The target is a nucleic acid-binding protein from Leptospira, or possibly one domain of it: MRIVLDANVIISALISNGLSHQVVDICIDDHEVFMSKALNTEVLNFFVRKVKTTIDEKHRIAKFLDELGPEIVPKGKPPVICRDKNDNHVLHLVQTCSARILISGDQDLLVLKKHEHTPILTPRQFLEVLNSGKLDGENFA

The starting binder is an antibody Fv: VH: QVQLQESGPGLVKPSETLSLTCTVSGFLVSGYILHWVRQAPGKGLEWLGVIYLLGITKYNTPFTSRLTISVDTSKNQFSLKLSSVTAADTAVYYCARQDDIELAHWGQGTLVTVSS VL: EIVLTQSPDFQSVTPKEKVTITCRASQSVDTGLHWYQQKPDQSPKLLIKHASESVSGIPSRFSGSGSGTDFTLTINSLEAEDAATYYCQQSFQLPLTFGQGTKLEIK

Folding the sequences together gives this model.
């Protein structure tokens, strides 16, 4: 499936061994992940500013992000749904790559439940869909 | 089965470098967040530092100038180096694997004595 | 740095009785608090994770409760093998910190 992971899911996957880590591993192995320059920058800025990574550590994170998935340039009409501009860029990426699922921990995105035809799931909800083949009791193709 | 095993010299002279290796089995060091913790004889537990995925390290404040934690993915090991040791560094040293946010798996520990 | 203060430091207890150990954090750690058992000459063993979640292979007589700053480990029917030192530990923020420990002895 074509998948977009928001920045906090990617960040959590690198600093904990919880559900976000499991989800990112599954996506690398079995799915297609798509990135954008804005998404890459958001992840790198968190590590530089909050974790205060060294230059070598930053380069390793950048290499991981390059390997996670291709960086695409958003196309078409950008969405203006979320008040936070950082959230709108991830929805724009979802539109551009026709993502099947957006995986997020951000309540501003999760409250939408979906963007156009793309469901917005937590890491836990994604794992439940993979295990059952269902979303909200309905078959998920 | 998940196992961790500390190894290294049990005796280190003051001012020298304490060097320990944690050999693991049942998992790859590159896929997990790994910690070092120590315990002075008859005392409580003291967290030393962590190595995250991609080799990002953070150390407890008293050790930032003396401690190095590193990973060797080819040997499936991670290690600790503590420079300029004193008698205050005498302790049992544990390696541990983090699962979610908890330290779920521990090595058996190795006693390191700092004495002339 | 988040300081964890356990109570009591030491307790001598009769088998089959209920034991309660408390841990108080100097600031909120949400549910990022864990309990460990350490027997003499052994490594710490995880008993309870995330304040109250059970751990596979741990007897059901061990339970945990609390959130924020006040946490409790309960042993509902103490057994002789439970003589050990017990530690709380927070993983809410770095540095990771442990309580000073509670030593339980069996009468």
């Amino acid at each position: 499936m074509r998948i977009v992971l928001d920045a906090n899911v990617i960040i959590s996957a690198l600093i904990s061994n919880g559900l976000s880590h499991q989800v990112v591993d599954i996506c690398i192995d079995d799915h297609e992940v798509f990135m954008s320059k804005a998404l890459n920058t958001e992840v790198l800025n968190f590590f530089v500013r909050k974790v205060k990574t060294t230059i070598d550590e930053k380069h390793r994170i950048a290499k991981f992000l390059d390997e996670l998935g291709p960086e695409i340039v958003p196309k078409g009409k950008p969405p203006v749904i979320c008040r936070d501009k950082n959230d709108n860029h991830v929805l724009h990426l979802v539109q551009t790559c026709s993502a099947r699922i957006l995986i997020s921990g951000d309540q501003d995105l999760l409250v939408l439940k979906k963007h156009e035809h793309t469901p917005i799931l937590t890491p836990r909800q994604f794992l439940e869909v993979l295990n059952s083949g269902k979303l909200d009791g309905e078959n998920f193709a | 089965q998940v196992q961790l095993q500390e190894s290294g010299p049990g005796l280190v002279k003051p001012s020298e470098t304490l060097s320990l290796t944690c050999t693991v089995s049942g998992f790859l060091v590159s896929g997990y967040i790994l910690h070092w913790v120590r315990q002075a004889p008859g005392k409580g537990l003291e967290w030393l530092g962590v190595i995250y995925l991609l080799g990002i390290t953070k150390y407890n404040t008293p050790f930032t100038s003396r401690l190095t934690i590193s990973v060797d993915t080819s040997k499936n090991q991670f290690s600790l180096k503590l420079s300029s040791v004193t008698a205050a560094d005498t302790a049992v040293y544990y390696c541990a694997r983090q699962d979610d946010i908890e330290l779920a798996h521990w090595g058996q520990g190795t006693l390191v004595t700092v004495s002339s | 740095e988040i300081v964890l203060t356990q109570s009591p430091d030491f307790q001598s207890v009769t088998p089959k009785e209920k034991v309660t150990i408390t841990c108080r954090a100097s600031q909120s750690v949400d549910t990022g608090l864990h309990w460990y058992q350490q027997k003499p000459d052994q490594s710490p063993k995880l008993l309870i994770k995330h304040a109250s979640e059970s751990v596979s292979g741990i007897p059901s007589r061990f339970s945990g409760s609390g959130s924020g700053t006040d946490f409790t480990l309960t042993i509902n029917s103490l057994e002789a093998e439970d003589a050990a030192t017990y530690y709380c530990q927070q993983s809410f923020q770095l540095p990771l910190t442990f309580g000073q420990g509670t030593k339980l002895e069996i009468k």

The site centres on a helix ending in L14 and I15, the loop S16 to G18 that follows, and H21 just beyond. Alongside lie the hydrophobic helix residues F47, V51, I61 and F64, with charged E57 and R60. Target residues have no prefix, while binder residues carry H: for the heavy chain or L: for the light, numbered sequentially along each chain. All structures and outcomes here are computed predictions rather than measurements. Each variant is made from the parent sequence, the best design so far, and compared with it.

Problem: Assuming the H:L53F variant were built, would it beat the parent sequence at binding the target?

Solution: Most likely, yes, and it becomes the parent sequence. In CDR-H2, leucine rests against L14, whereas phenylalanine also reaches N17 and H21. The broad ring appears to cover this patch better, outweighing the loss of packing between H:I56 and T53 and between H:D100 and G18.

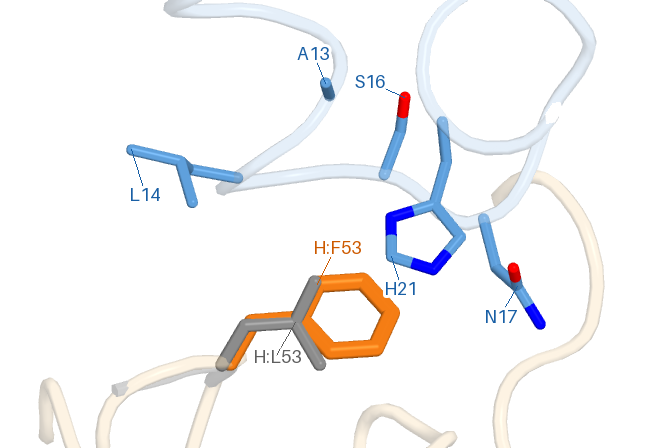
H:L53F beside L14, N17 and H21, with the old side chain gray, the new one orange and target residues blue. Dashes in these pictures mark polar contacts in a single prediction; the description keeps to bonds found in a majority of the models.

Problem: Is H:Y52T+H:T57D likely to strengthen binding?

Solution: No, it probably weakens it greatly. In the parent's CDR-H2, H:Y52 lies against I15 and the H:T57 backbone hydrogen-bonds to E57. The variant cannot be placed reliably on the target. Losing the ring and bringing a negative charge near E57 are both plausible causes.

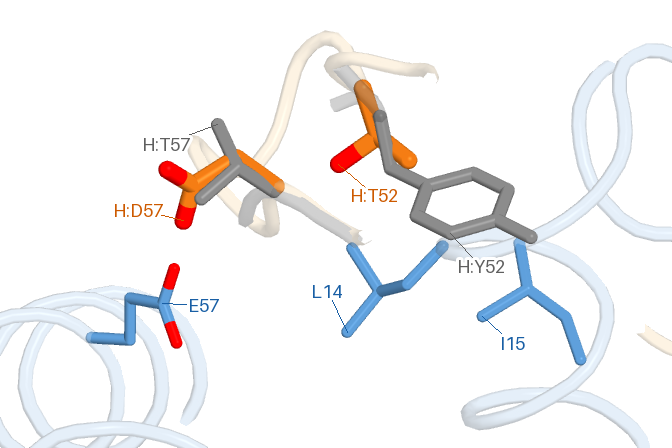
H:Y52T+H:T57D overlaid on the parent's pose, near L14, I15 and E57.

Problem: Could you say whether, after H:F53R, the binder attaches to the target better than before?

Solution: No, it is predicted to attach less well. Arginine keeps contact with H21, hydrogen-bonds to it and forms a salt bridge with D25, while H:Q98 gains hydrogen bonds to I15 and N17. However, the ring's packing against L14 and N17 disappears, and the polar gains apparently do not repay it.

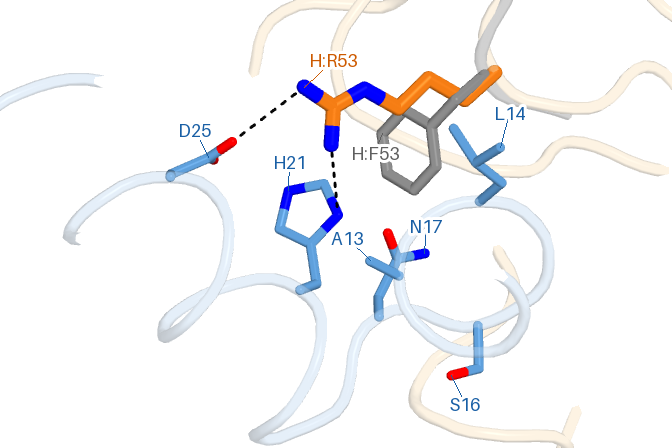
H:F53R with L14, N17, H21 and D25.

Problem: If the H:K58L variant were built, would it outdo the parent sequence?

Solution: Probably not; it would fall short. This CDR-H2 lysine leans on V51 and hydrogen-bonds to the backbone of V51 and K52. Leucine retains only the V51 packing, and H:Y32 also eases away from N17. A modest hydrophobic side chain seems to offer too little in exchange for those bonds.

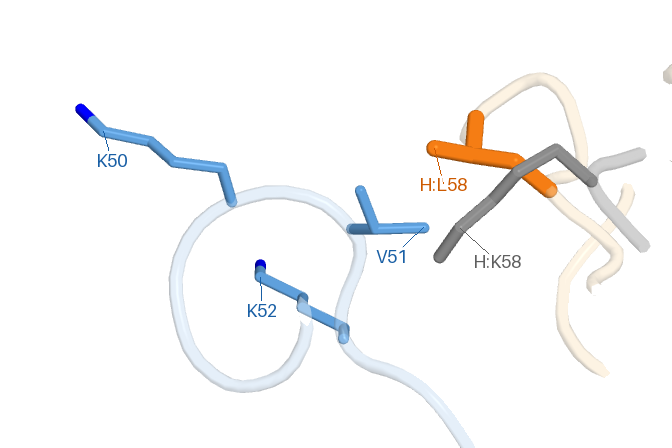
H:K58L next to K50, V51 and K52.

Problem: Is H:D99N likely to tighten binding?

Solution: No, it is probably neutral, so the parent sequence stays. Aspartate and asparagine both merely graze N17 from CDR-H3. They are close in size and shape, and the result suggests that the negative charge contributes little here.

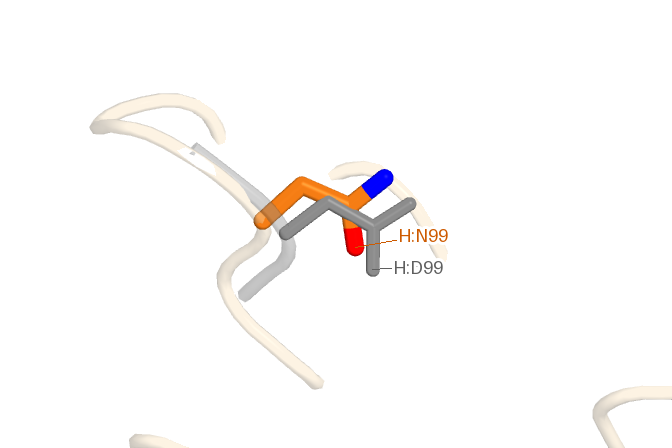
H:D99N, with no target residue close enough to draw.

Problem: After H:Y32H+H:I56F, is the binder predicted to attach better than before?

Solution: No, it is expected to attach less well. In CDR-H1, tyrosine sits against N17, which histidine hardly reaches. In CDR-H2, phenylalanine keeps isoleucine's contact with F47 but trades I61 for V51, while still touching E57. The ring may fit this hydrophobic spot less well than a branched chain, though either substitution could be responsible.

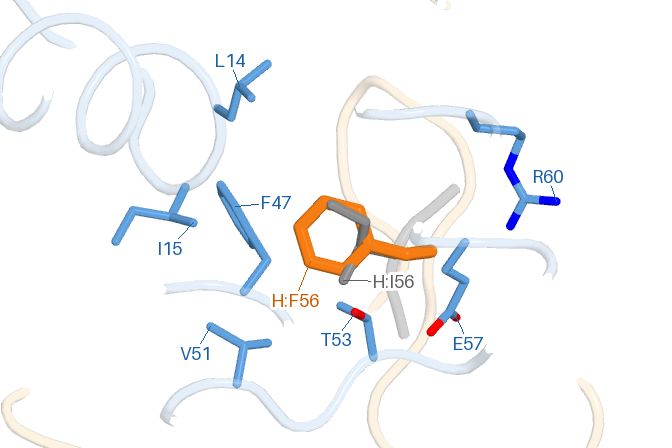
H:I56F among F47, V51, T53 and E57.

Problem: Assuming H:Y52F+H:L54F were built, would it be expected to bind better than the parent sequence?

Solution: Probably not; it would fall far short. The parent's H:Y52 meets I15, while H:L54 nestles among L14, I61 and F64 and bonds to R60 through its backbone. No dependable bound arrangement emerges for the variant. A ring at H:54 may crowd that cluster, but the missing tyrosine hydroxyl cannot be ruled out.

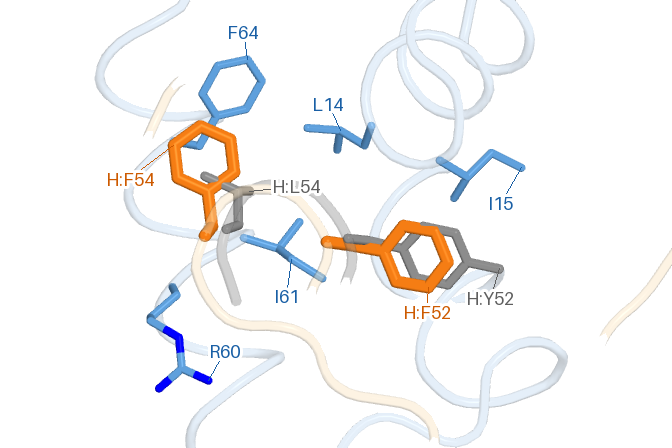
H:Y52F+H:L54F with L14, I15, R60, I61 and F64.

Problem: Is H:L54V+H:T57S likely to strengthen binding?

Solution: No, it probably weakens it sharply. Both side chains shrink, at the positions facing the L14, I61 and F64 cluster and E57, and the variant's placement becomes uncertain. Valine may be too short to fill the cluster. Serine could in principle keep the backbone bond to E57, but its share of the loss is unknown.

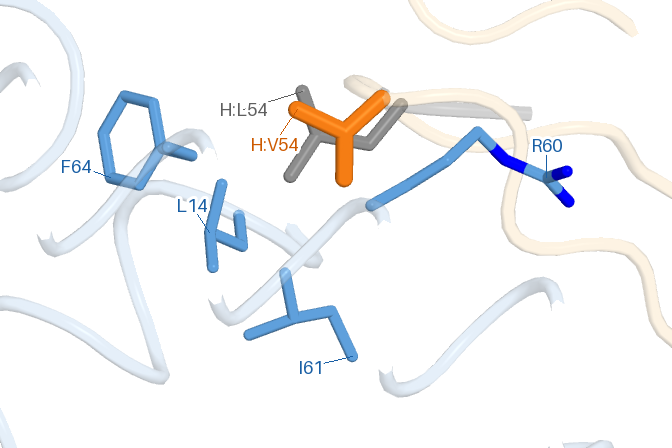
H:L54V facing L14, R60, I61 and F64.

Problem: Could you say whether H:G31T+H:D100G is expected to make the binder attach better?

Solution: No, it is predicted to attach far less well. In the parent, H:G31 of CDR-H1 only brushes N17, and H:D100 of CDR-H3 skims S16 to G18. These faint contacts do not explain the drop, and the variant yields no trustworthy complex. Removing or adding glycine changes backbone freedom, so the loops might shift.

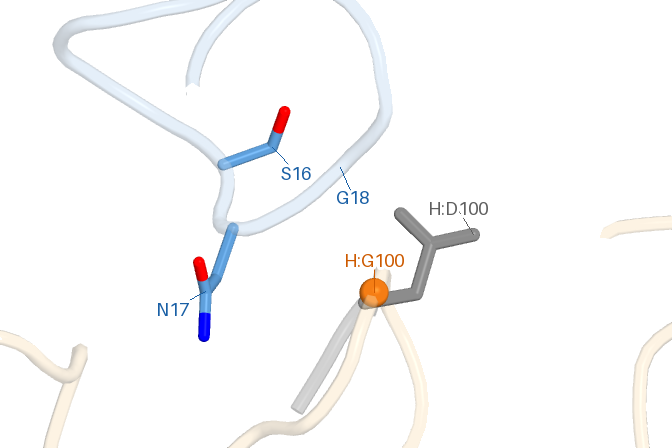
H:D100G beside S16, N17 and G18.

Problem: Would the H:D100T variant, if built, beat the parent sequence?

Solution: Probably not; it would fall short. Aspartate only skims the S16 to G18 loop, whereas threonine makes a backbone hydrogen bond to S16. The contacts leave the loss unexplained, though a side chain that branches near the backbone may suit this CDR-H3 position less well.

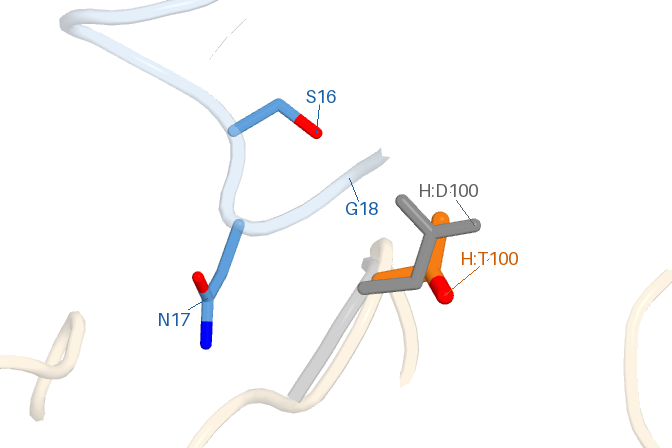
H:D100T against the loop of S16, N17 and G18.

Problem: Is H:I56K likely to improve binding?

Solution: No, it probably weakens it severely. Isoleucine sits against F47, E57 and I61, and with lysine the binder finds no convincing position. Although E57 offers an opposite charge, burying a charged group beside F47 and I61 likely costs more than any pairing could return.

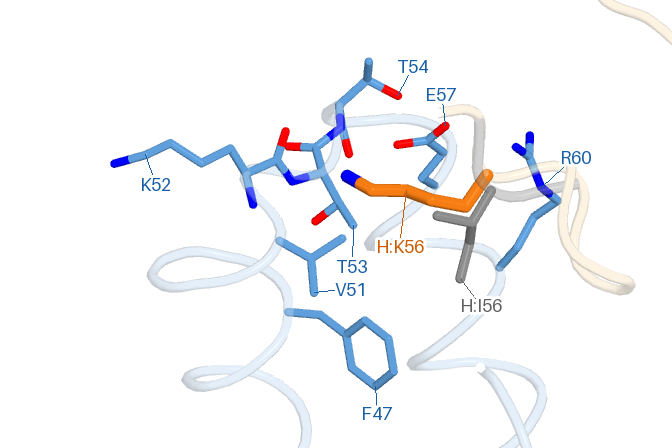
H:I56K overlaid on the parent's pose, near F47, V51, E57 and R60.

Problem: After L:P95L, is the binder expected to hold the target better than before?

Solution: Yes, it is predicted to hold far better, and this becomes the parent sequence. Neither proline nor leucine at this CDR-L3 position touches the target consistently. Elsewhere, H:K58 gains a hydrogen bond to the K50 backbone, H:Q98 bonds to the I15 backbone and H:D100 settles against G18, while H:Y32 loosens from N17. The effect looks indirect: removing proline's constraint may let neighbouring loops seat differently.

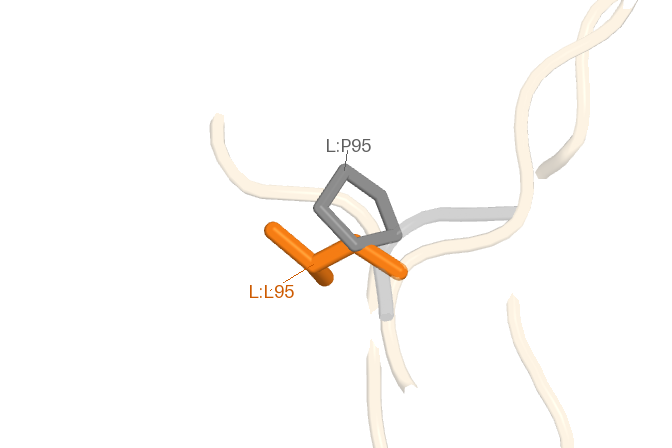
L:P95L, with the old binder overlaid on the new pose and no target residue near enough to draw.

Problem: Assuming H:I33M+H:I56T were built, would it surpass the parent sequence?

Solution: Probably not; it would fall far behind. H:I33 in CDR-H1 covers I15 and S16, and H:I56 meets F47, E57 and I61. The variant's binding geometry is unresolved. Threonine is smaller and more polar than isoleucine, which may suit F47 and I61 poorly, but the longer, flexible methionine could also contribute.

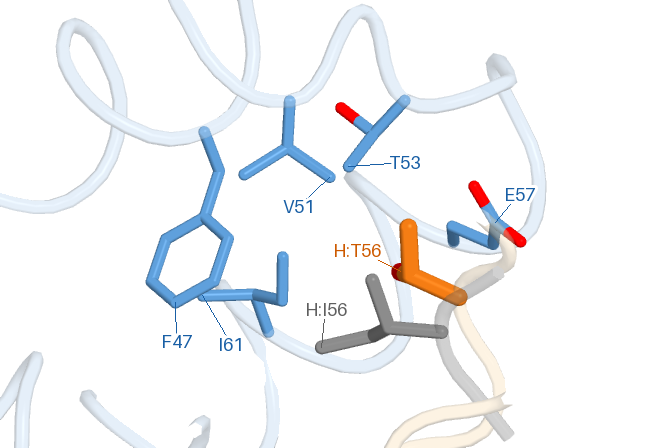
H:I56T overlaid on the parent's pose, with F47, V51, E57 and I61.

Problem: Is H:Y32Q likely to strengthen binding?

Solution: No, it is probably neutral, and tyrosine stays. Glutamine turns a glancing contact with N17 into a hydrogen bond, while H:D100 loses its packing against G18. The changes may cancel, or the new bond may be worth little more than the bonds to water it replaces.

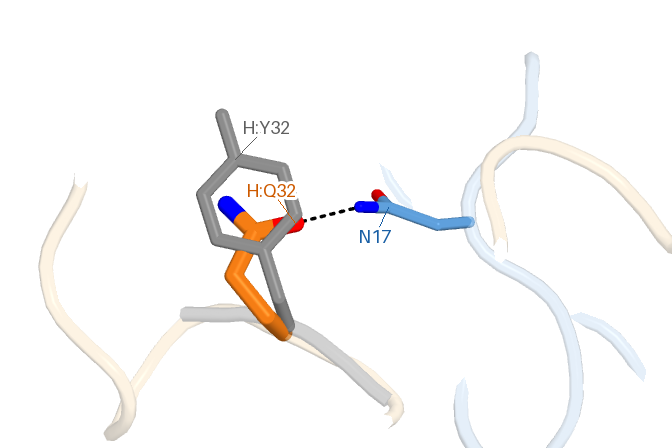
H:Y32Q beside N17.

Problem: Could you say whether the binder is predicted to attach better after H:F53N?

Solution: No, it is expected to attach far less well. Asparagine hydrogen-bonds to H21 and the A13 backbone but gives up the ring's packing across L14, N17 and H21. As with arginine, polar bonds seem a poor substitute for covering this surface, and the shorter asparagine covers even less.

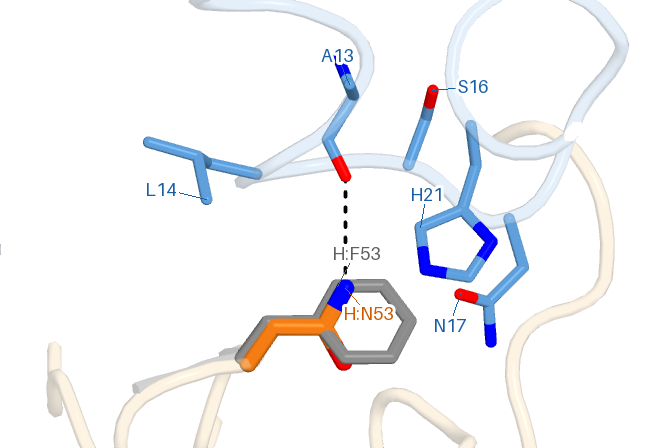
H:F53N with A13, L14, N17 and H21.

Problem: If H:I33V+H:K58F were built, would it beat the parent sequence at binding?

Solution: Most likely, yes, and both substitutions are carried forward. Valine keeps S16 but lets go of I15, and phenylalanine rests on V51 without lysine's bonds to the K50 and V51 backbone. H:F53 gains a backbone-to-backbone bond with L14 and packing against S16, and H:Y32 returns to N17. Meanwhile H:D99 and H:D100 lose their backbone bonds to N17, and H:D100 leaves G18. The binder may settle more snugly around CDR-H2, but neither substitution can be credited alone.

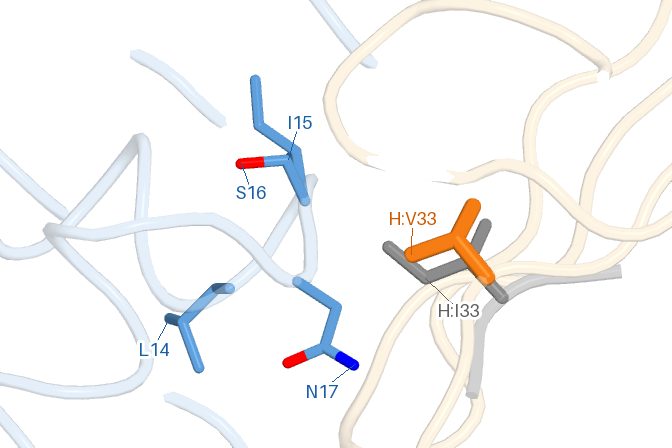
H:I33V near L14, I15, S16 and N17.

Problem: Is H:G31R likely to tighten binding?

Solution: No, it is probably neutral, so glycine remains. Both residues hydrogen-bond to N17 through the backbone. That bond needs no particular side chain, which may be why arginine's length and charge make little difference.

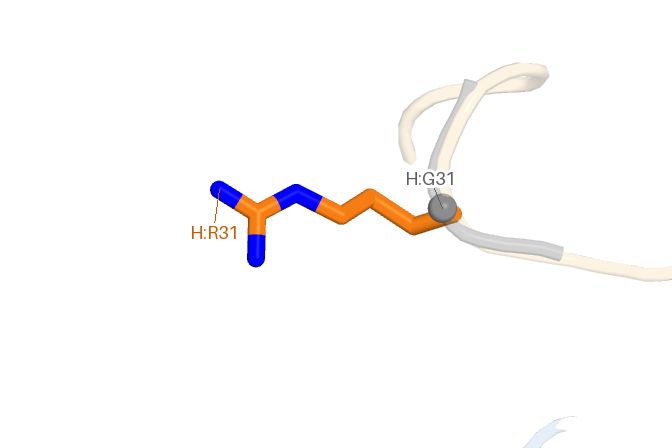
H:G31R, with no target residue within drawing range.

The best design overall carries H:I33V+H:L53F+H:K58F+L:P95L and is predicted to bind far better than the start, with a confidently modelled interface.

Its sequence is: VH: QVQLQESGPGLVKPSETLSLTCTVSGFLVSGYVLHWVRQAPGKGLEWLGVIYFLGITFYNTPFTSRLTISVDTSKNQFSLKLSSVTAADTAVYYCARQDDIELAHWGQGTLVTVSS VL: EIVLTQSPDFQSVTPKEKVTITCRASQSVDTGLHWYQQKPDQSPKLLIKHASESVSGIPSRFSGSGSGTDFTLTINSLEAEDAATYYCQQSFQLLLTFGQGTKLEIK

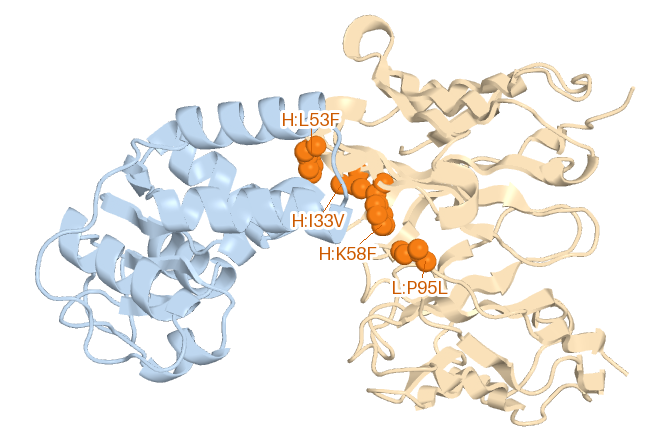
The whole final complex, with the target pale blue, the binder pale orange and side chains that differ from the start as orange spheres.

For this target, the predictions favor an interface carried by a largely hydrophobic CDR-H2. They prefer an aromatic ring at H:53 spanning L14, S16, N17 and H21, and isoleucine at H:56 against F47 and I61. Tyrosine at H:52 on I15, leucine at H:54 among L14, I61 and F64, and phenylalanine at H:58 on V51 complete the patch, although those choices rest on paired substitutions. The backbone of H:54 and H:55 bonds to R60, and H:T57 bonds to E57.

Around this core, the favored design has valine at H:33 on S16, L:L94 against F46 and K50, and leucine rather than proline at L:95, away from direct contact. H:31, H:32 and H:99 each tolerate the single substitution tried. The predictions argue against trading the H:53 ring for polar bonds, or placing lysine at H:56, leucine at H:58 or threonine at H:100. Less directly, they also discourage resizing the side chains at H:52, H:54 and H:56.